# Design review: a minibinder for a ubiquinone-binding protein

The target was a ubiquinone-binding protein from Gammaproteobacteria.

Target sequence: MAEVKRVSRDALLPYSAAQMYAIVNDVESYPRFLPWCSGASILDQRENQMTARVEVEKGGLRQSFTTRNDLVENQSIQLNLVDGPFSRLRGRWRFQDLGSDGCKVSLDLSFSFRSRLVASTFGAIFSVAASQMVYAFCKRADVVYGR

Starting binder sequence: MKENPYLGMTEEEVREMLEDLKEDLIKAFREYTEAIDSLSKEEKEKIRNMIKGLIILIDEVKIQYPELYDEEFEELYRGFKELYNRYEEKIKKQ

A model of the two together, with the target as the first chain:
């Protein structure tokens, strides 16, 4: 049924791990700068955990998914599937402080879809979005923190 | 900080992403072409909307990565536009 797709990306940035963690963890701002994202909301928030829903839109395709994110402040965000078109979704953001005002931000995702027909379309859209995601947050950081 | 015309991705990373995308698009085109006469009206409407999403995605590849947009992408683009029209026609007949 479900072919597992994997995306692994990283980037070196002139911002701190705390700054980049804050950018990635600010889920409600996603629609402002992620063109595929039509909505994002926090459904529940606790000290070390956040449940978030993200809406994806492209053309006439509309899909949403919900993850429960396990948070290690300024270090990592672990994405666990709650609901959506996926049979499997796991992701991990990592923020490695490199000193001298730098940070390595990385994303590792693995996912598969419940329906073959959905996988053929939403899978393509999501895979491209996921591949570009680290760099979209880099550009967002320039807007928020740049000179 | 280095300038990167691919939004921070290396050219190799972009090429890999685009080759994976082509594989997905070819699979989608085949599956949707084969399914058209066996789908309910509601399913056809859903797939038609999905095809429109793929057409937009391919057009975005052309805009964002023009040096990597080849004839294979152009053929897929034209194919999906024709398939979109076939779905539209079948939906209207129901």
């Amino acid at each position: 049924m479900a072919e597992v797709k994997r995306v692994s990306r990283d980037a070196l940035l002139p911002y701190s791990a705390a700054q980049m963690y804050a950018i990635v963890n600010d889920v409600e701002s996603y629609p402002r700068f992620l063109p595929w994202c039509s909505g994002a909301s926090i459904l529940d928030q606790r000290e070390n955990q956040m449940t978030a829903r993200v809406e994806v839109e492209k053309g006439g395709l509309r899909q949403s998914f919900t993850t429960r994110n396990d948070l290690v402040e300024n270090q990592s965000i672990q994405l666990n599937l709650v609901d959506g078109p996926f049979s499997r979704l796991r992701g991990r953001w990592r923020f490695q402080d490199l000193g001298s005002d730098g940070c390595k931000v990385s994303l590792d995702l693995s996912f598969s879809f419940r329906s073959r027909l959905v996988a053929s379309t939403f899978g393509a859209i999501f895979s491209v979005a996921a591949s570009q995601m680290v760099y979209a947050f880099c550009k967002r950081a320039d807007v928020v923190y740049g000179r | 900080m280095k300038e990167n015309p691919y939004l921070g991705m290396t050219e190799e990373e972009v090429r890999e992403m685009l080759e994976d995308l082509k594989e997905d698009l070819i699979k989608a085109f085949r599956e949707y072409t084969e399914a058209i006469d066996s789908l309910s009206k509601e399913e056809k409407e859903k797939i038609r909307n999905m095809i429109k999403g793929l057409i937009i995605l391919i057009d975005e590849v052309k805009i964002q990565y023009p040096e990597l947009y080849d004839e294979e992408f152009e053929e897929l683009y034209r194919g999906f536009k024709e398939l979109y029209n076939r779905y539209e026609e079948k939906i209207k007949k129901q």

Every structure and binding change described here was predicted by computation, and none was measured.

## Round 1: position 47

Grafting isoleucine 47 to lysine onto the starting binder, the first template, greatly loosened its predicted grip on the target. Ile47, in the binder's second helix, had rested against target Leu117. With lysine there, the binder could not be placed reliably, probably because a charged side chain suited this hydrophobic contact poorly. The template kept Ile47.

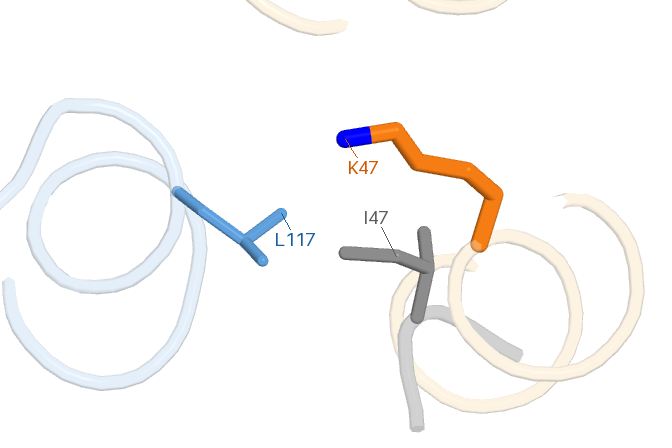
Isoleucine 47 to lysine, with the old side chain in gray, the new one in orange and target Leu117 in blue. Dashes in these pictures mark polar contacts in a single prediction; some don't hold up in repeat predictions, and the text doesn't count them.

## Round 2: position 9

The methionine 9 to valine variant was predicted to bind worse than the template. From the loop before the first helix, binder Met9 had reached target Arg9 and Tyr135. Valine made no lasting contact, and binder Met17 also lost touch with target Ser131. The shorter, branched side chain apparently could not span the gap, and Met9 stayed.

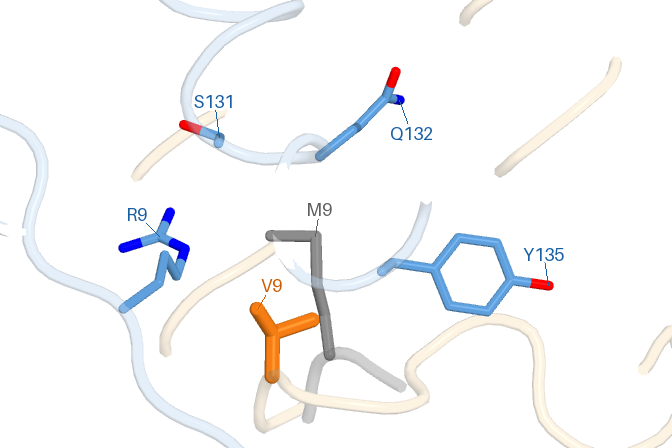
Methionine 9 to valine, beside target Arg9, Ser131, Gln132 and Tyr135.

## Round 3: position 57

Changing leucine 57 to valine left the modelled hold far looser than the template's. Leu57, in the second helix, had lain against target Lys58, Ala124, Ile125 and Val128. Valine retained only Ile125, while neighbouring binder Ile56 shifted from target Lys58 to Gly59. Both side chains are hydrophobic, so lost reach was the likely cause. The mutation was dropped.

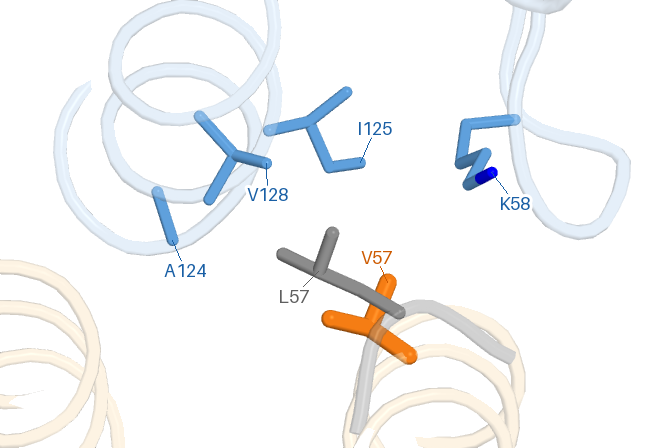
Leucine 57 to valine, with target Lys58, Ala124, Ile125 and Val128.

## Round 4: position 17

As a result of mutating methionine 17 to arginine, predicted affinity fell sharply below the template's. Met17, in the first helix, had packed against target Val128 and Ser131, whereas the variant had no dependable bound arrangement. Burying a charge beside that valine was plausibly too costly. The template was unchanged.

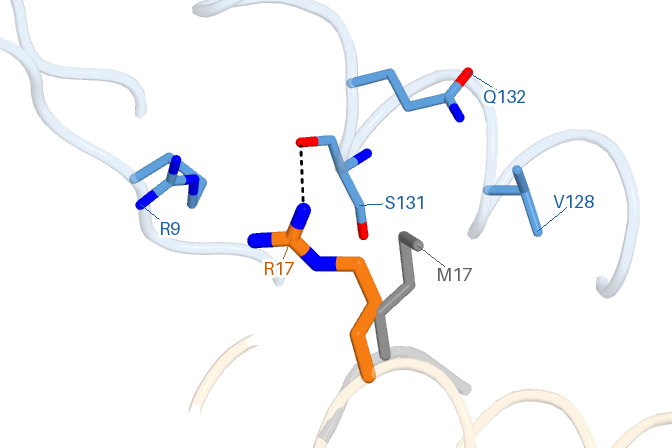
Methionine 17 to arginine, near target Arg9, Val128, Ser131 and Gln132.

## Round 5: position 14

Adding valine 14 to alanine to the template was expected to make little difference to binding. Neither side chain at this first-helix position made sustained contact with the target, which probably explained the tolerance. A salt bridge appeared between binder Glu31 and target Arg116 without any evident benefit, and the mutation was not carried forward.

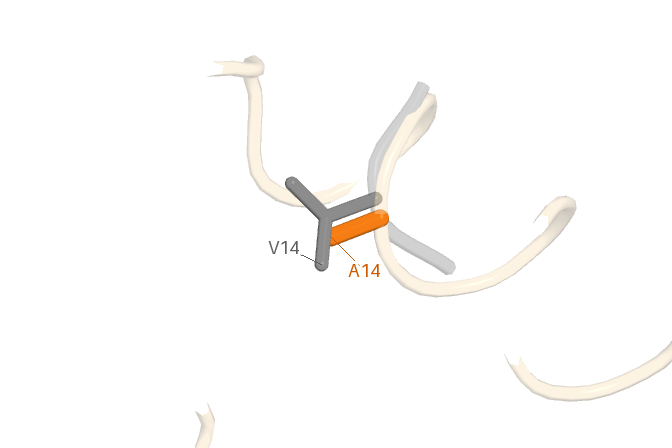
Valine 14 to alanine, with no target residue near enough to draw.

## Round 6: positions 17 and 27

For methionine 17 to phenylalanine together with lysine 27 to arginine, the affinity prediction was a steep decline from the template. In the first helix, Met17 had met target Val128 and Ser131, while Lys27 had only grazed target Ser120. The double mutant's position on the target was uncertain. A rigid ring may have fitted badly where flexible methionine had sat, but neither mutation was tested alone, so the blame could not be assigned. Both were discarded.

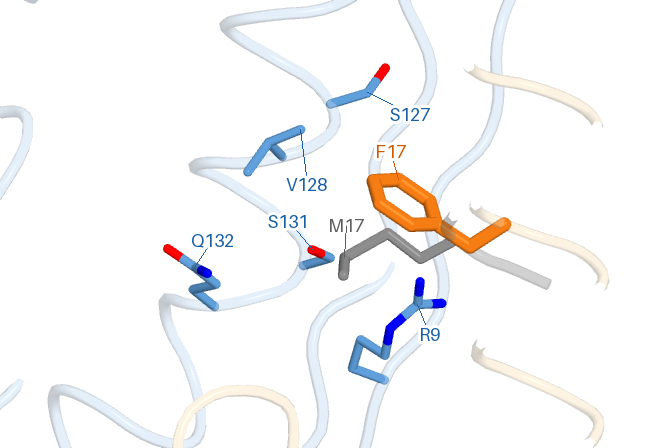
Methionine 17 to phenylalanine, with target Arg9, Ser127, Val128, Ser131 and Gln132.

## Round 7: position 17

Introducing methionine 17 to serine into the template severely weakened its computed grip. Again no trustworthy bound structure emerged. Small, polar serine presumably could not cover target Val128 as methionine had. Taken with the arginine and phenylalanine variants, this suggested a need for length, flexibility and nonpolar character together. Met17 was retained.

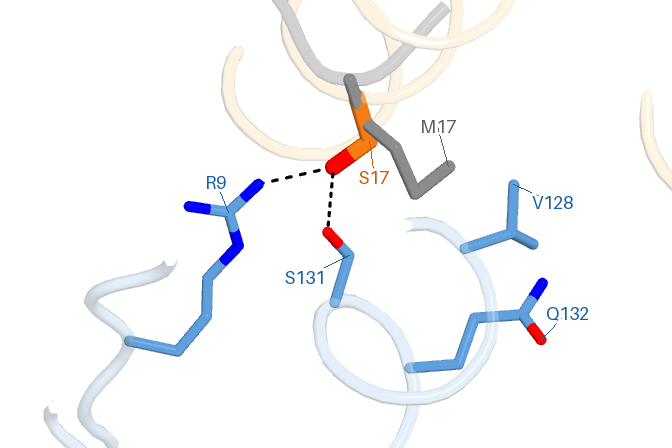
Methionine 17 to serine, alongside target Arg9, Val128, Ser131 and Gln132.

## Round 8: position 24

The aspartate 24 to valine variant was modelled as binding far worse than the template. Asp24, in the first helix, had formed a salt bridge with target Lys5 and touched target Ala124. The variant could not be positioned with confidence. Removing the lysine's charge partner was a likely cause, and valine's modest helix propensity may have contributed. Asp24 stayed.

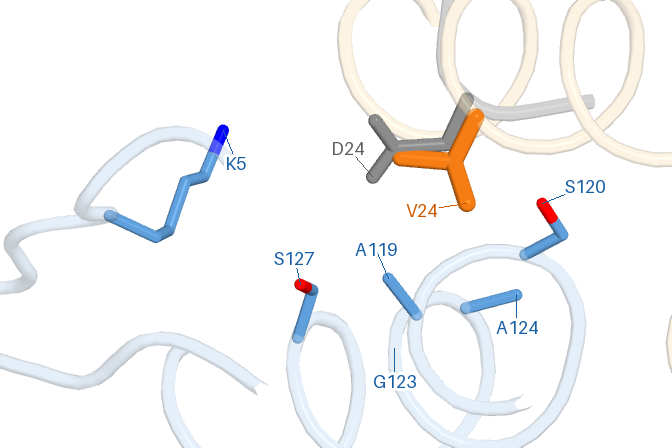
Aspartate 24 to valine, among target residues including Lys5, Ser120, Ala124 and Ser127.

## Round 9: position 57

Mutating leucine 57 to tyrosine left the predicted hold looser than the template's. Tyrosine still reached target Lys58, Ile125 and Val128, but not Ala124. Elsewhere, binder Gln64 lost its hydrogen bond to target Gln132, and binder Lys27 came close to the like charge of target Lys5. Binder Ile56 traded target Lys58 for Gly59, and binder Glu31 gained a salt bridge to target Arg116.

The ring seemed to preserve more packing than valine had, at the price of disturbing the surrounding fit. The template kept leucine.

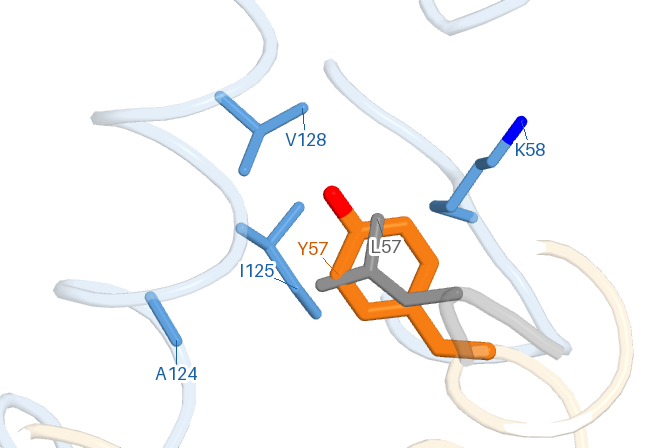
Leucine 57 to tyrosine, with target Lys58, Ala124, Ile125 and Val128.

## Round 10: position 7

As a result of changing leucine 7 to glycine, predicted affinity increased over the template's. Leu7, in the loop before the first helix, had merely brushed target Tyr135 and Lys139, and glycine remained in marginal contact with Tyr135. These contacts did not explain the gain, although glycine's backbone freedom may have let the loop settle more comfortably. This variant became the template.

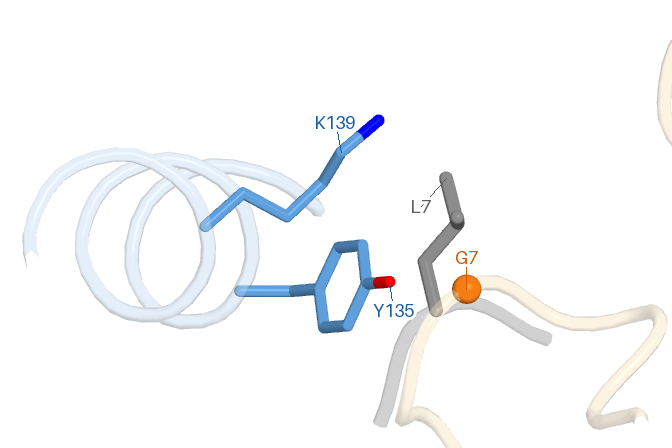
Leucine 7 to glycine, near target Tyr135 and Lys139.

## Round 11: position 21

Adding leucine 21 to glutamine to the new template was expected to make binding much weaker. Leu21, in the first helix, had covered target Ala124 and Val128, and no reliable placement was found for the variant. Glutamine is similar in size, so the trouble probably lay in putting a polar amide against side chains that offered no hydrogen bonds. Leu21 was kept.

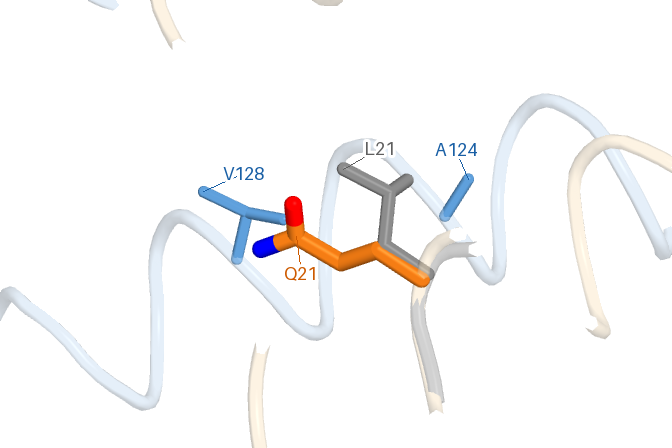
Leucine 21 to glutamine, with the variant overlaid on the earlier design's pose beside target Ala124 and Val128.

## Round 12: position 54

For leucine 54 to alanine, the computed affinity declined from the template's. Leu54, in the second helix, had pressed against target Thr121, which alanine scarcely reached. New packing of binder Glu31 against target Arg116 and binder Tyr32 against target Thr121 apparently did not make up for the missing hydrophobic bulk. The mutation was set aside.

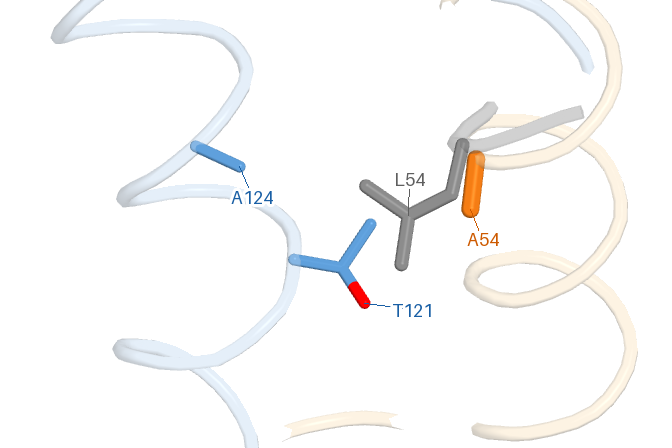
Leucine 54 to alanine, with target Thr121 and Ala124.

## Round 13: position 32

Grafting tyrosine 32 to leucine onto the template improved its predicted grip. Tyr32, in the first helix, had leaned on target Leu117 and formed hydrogen bonds to that residue's backbone and to target Thr121. Leucine gave these up and simply packed against Thr121.

Elsewhere, binder Leu54 reached target Ile125, binder Met9 gained target Tyr135 while leaving Ser131, and binder Glu13 formed a hydrogen bond to that tyrosine. Binder Asp24 lost contact with target Ala124, and binder Lys27 lost a salt bridge to target Glu3. The smaller side chain may have let the helices seat better, outweighing hydrogen bonds that had to compete with water. Leu32 joined Gly7 in the template.

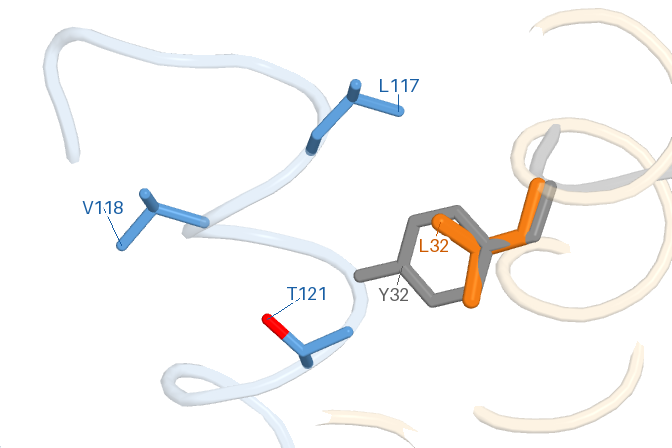
Tyrosine 32 to leucine, beside target Leu117, Val118 and Thr121.

## Round 14: positions 52 and 56

The variant combining lysine 52 to glutamine with isoleucine 56 to valine was predicted to bind better than the template. Both positions lay in the second helix. Lys52 had hardly touched target Gly60, whereas Gln52 settled against target Gly59, and Val56 preserved isoleucine's contact with target Lys58. Binder Asn49 gained a backbone-to-backbone hydrogen bond with target Leu61, and binder Leu39 met target Leu117.

Less bulk and positive charge near target Lys58 may have allowed a closer approach to the adjoining glycine loop, though the two contributions could not be separated. Both mutations entered the template.

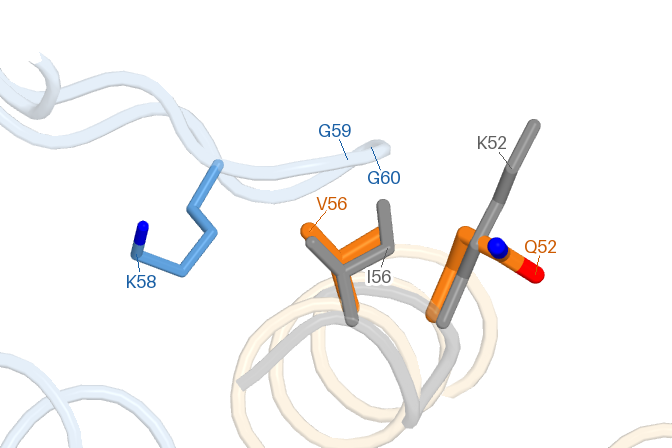
Lysine 52 to glutamine and isoleucine 56 to valine, with target Lys58, Gly59 and Gly60.

## Round 15: positions 9 and 49

Together, methionine 9 to tryptophan and asparagine 49 to serine left the modelled hold looser than the template's. In the loop, Trp9 kept methionine's contacts with target Gln132 and Tyr135 and added target Arg9 and Ser131. In the second helix, Ser49 preserved both the contact with target Gly60 and the backbone hydrogen bond to target Leu61.

Binder Val56 gained target Gly59, but binder Glu13 lost its hydrogen bond to target Tyr135, and binder Met17 parted from target Gln132. The bulky indole may have crowded its neighbours, although a cost from serine could not be excluded. Neither mutation was kept.

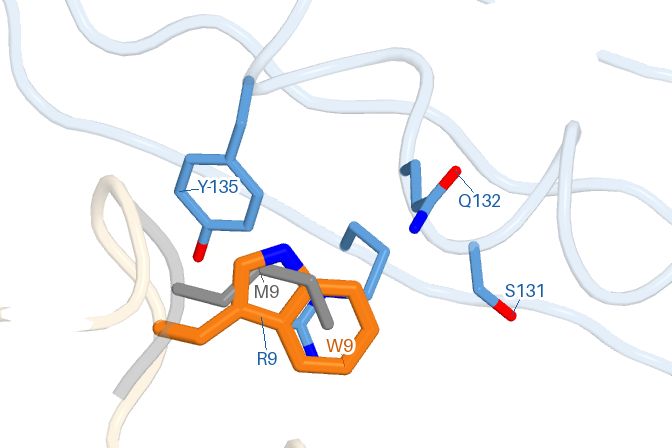
Methionine 9 to tryptophan, with target Arg9, Ser131, Gln132 and Tyr135.

## The final design and what the target favored

The best design came from round 14 and was predicted to bind far better than the start, with a confidently modelled interface. It carried leucine 7 to glycine, tyrosine 32 to leucine, lysine 52 to glutamine and isoleucine 56 to valine.

Final binder sequence: MKENPYGGMTEEEVREMLEDLKEDLIKAFRELTEAIDSLSKEEKEKIRNMIQGLIVLIDEVKIQYPELYDEEFEELYRGFKELYNRYEEKIKKQ

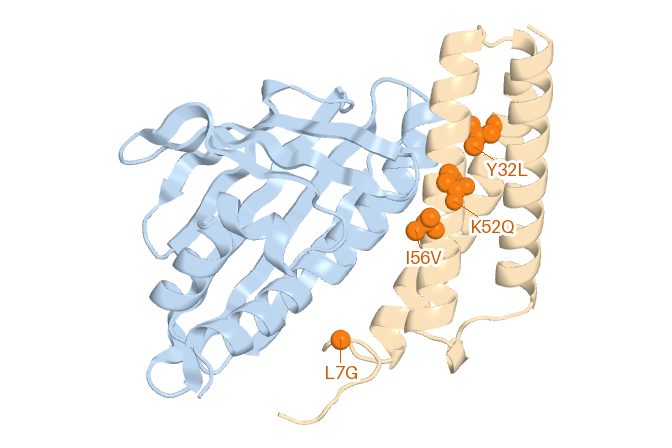
The final complex, with the target in pale blue, the binder in pale orange and side chains that differ from the start as orange spheres.

The predictions favored medium-sized, nonaromatic hydrophobic side chains along the target helix running from Leu117 to Tyr135. Binder Ala35, Leu39 and Ile47 covered target Leu117, and binder Leu32, Met50 and Leu54 met target Thr121. Binder Leu54 and Leu57 shared target Ile125, while binder Met17, Leu21 and Leu57 gathered around target Val128. Near target Tyr135, the preferred binder loop had a flexible methionine at position 9 and glycine at position 7.

Polar contacts bordered this core. Binder Asp24, Glu31 and Glu60 paired with target Lys5, Arg116 and Lys58, respectively, although only Asp24 was probed by mutation. Binder Glu13 and Tyr65 formed hydrogen bonds to target Tyr135 and Gln132. Beside the target's glycine loop, neutral Gln52 and compact Val56 were favored as a pair on the binder.

The predictions argued against charged or polar side chains at binder positions 17, 21 and 47, shorter ones at 9, 54 and 57, and a hydrophobic replacement for the acid at 24. Aromatic rings also warranted caution: leucine outperformed tyrosine at both 32 and 57, and rings at 9 and 17 fared poorly, though each was tried only alongside another mutation.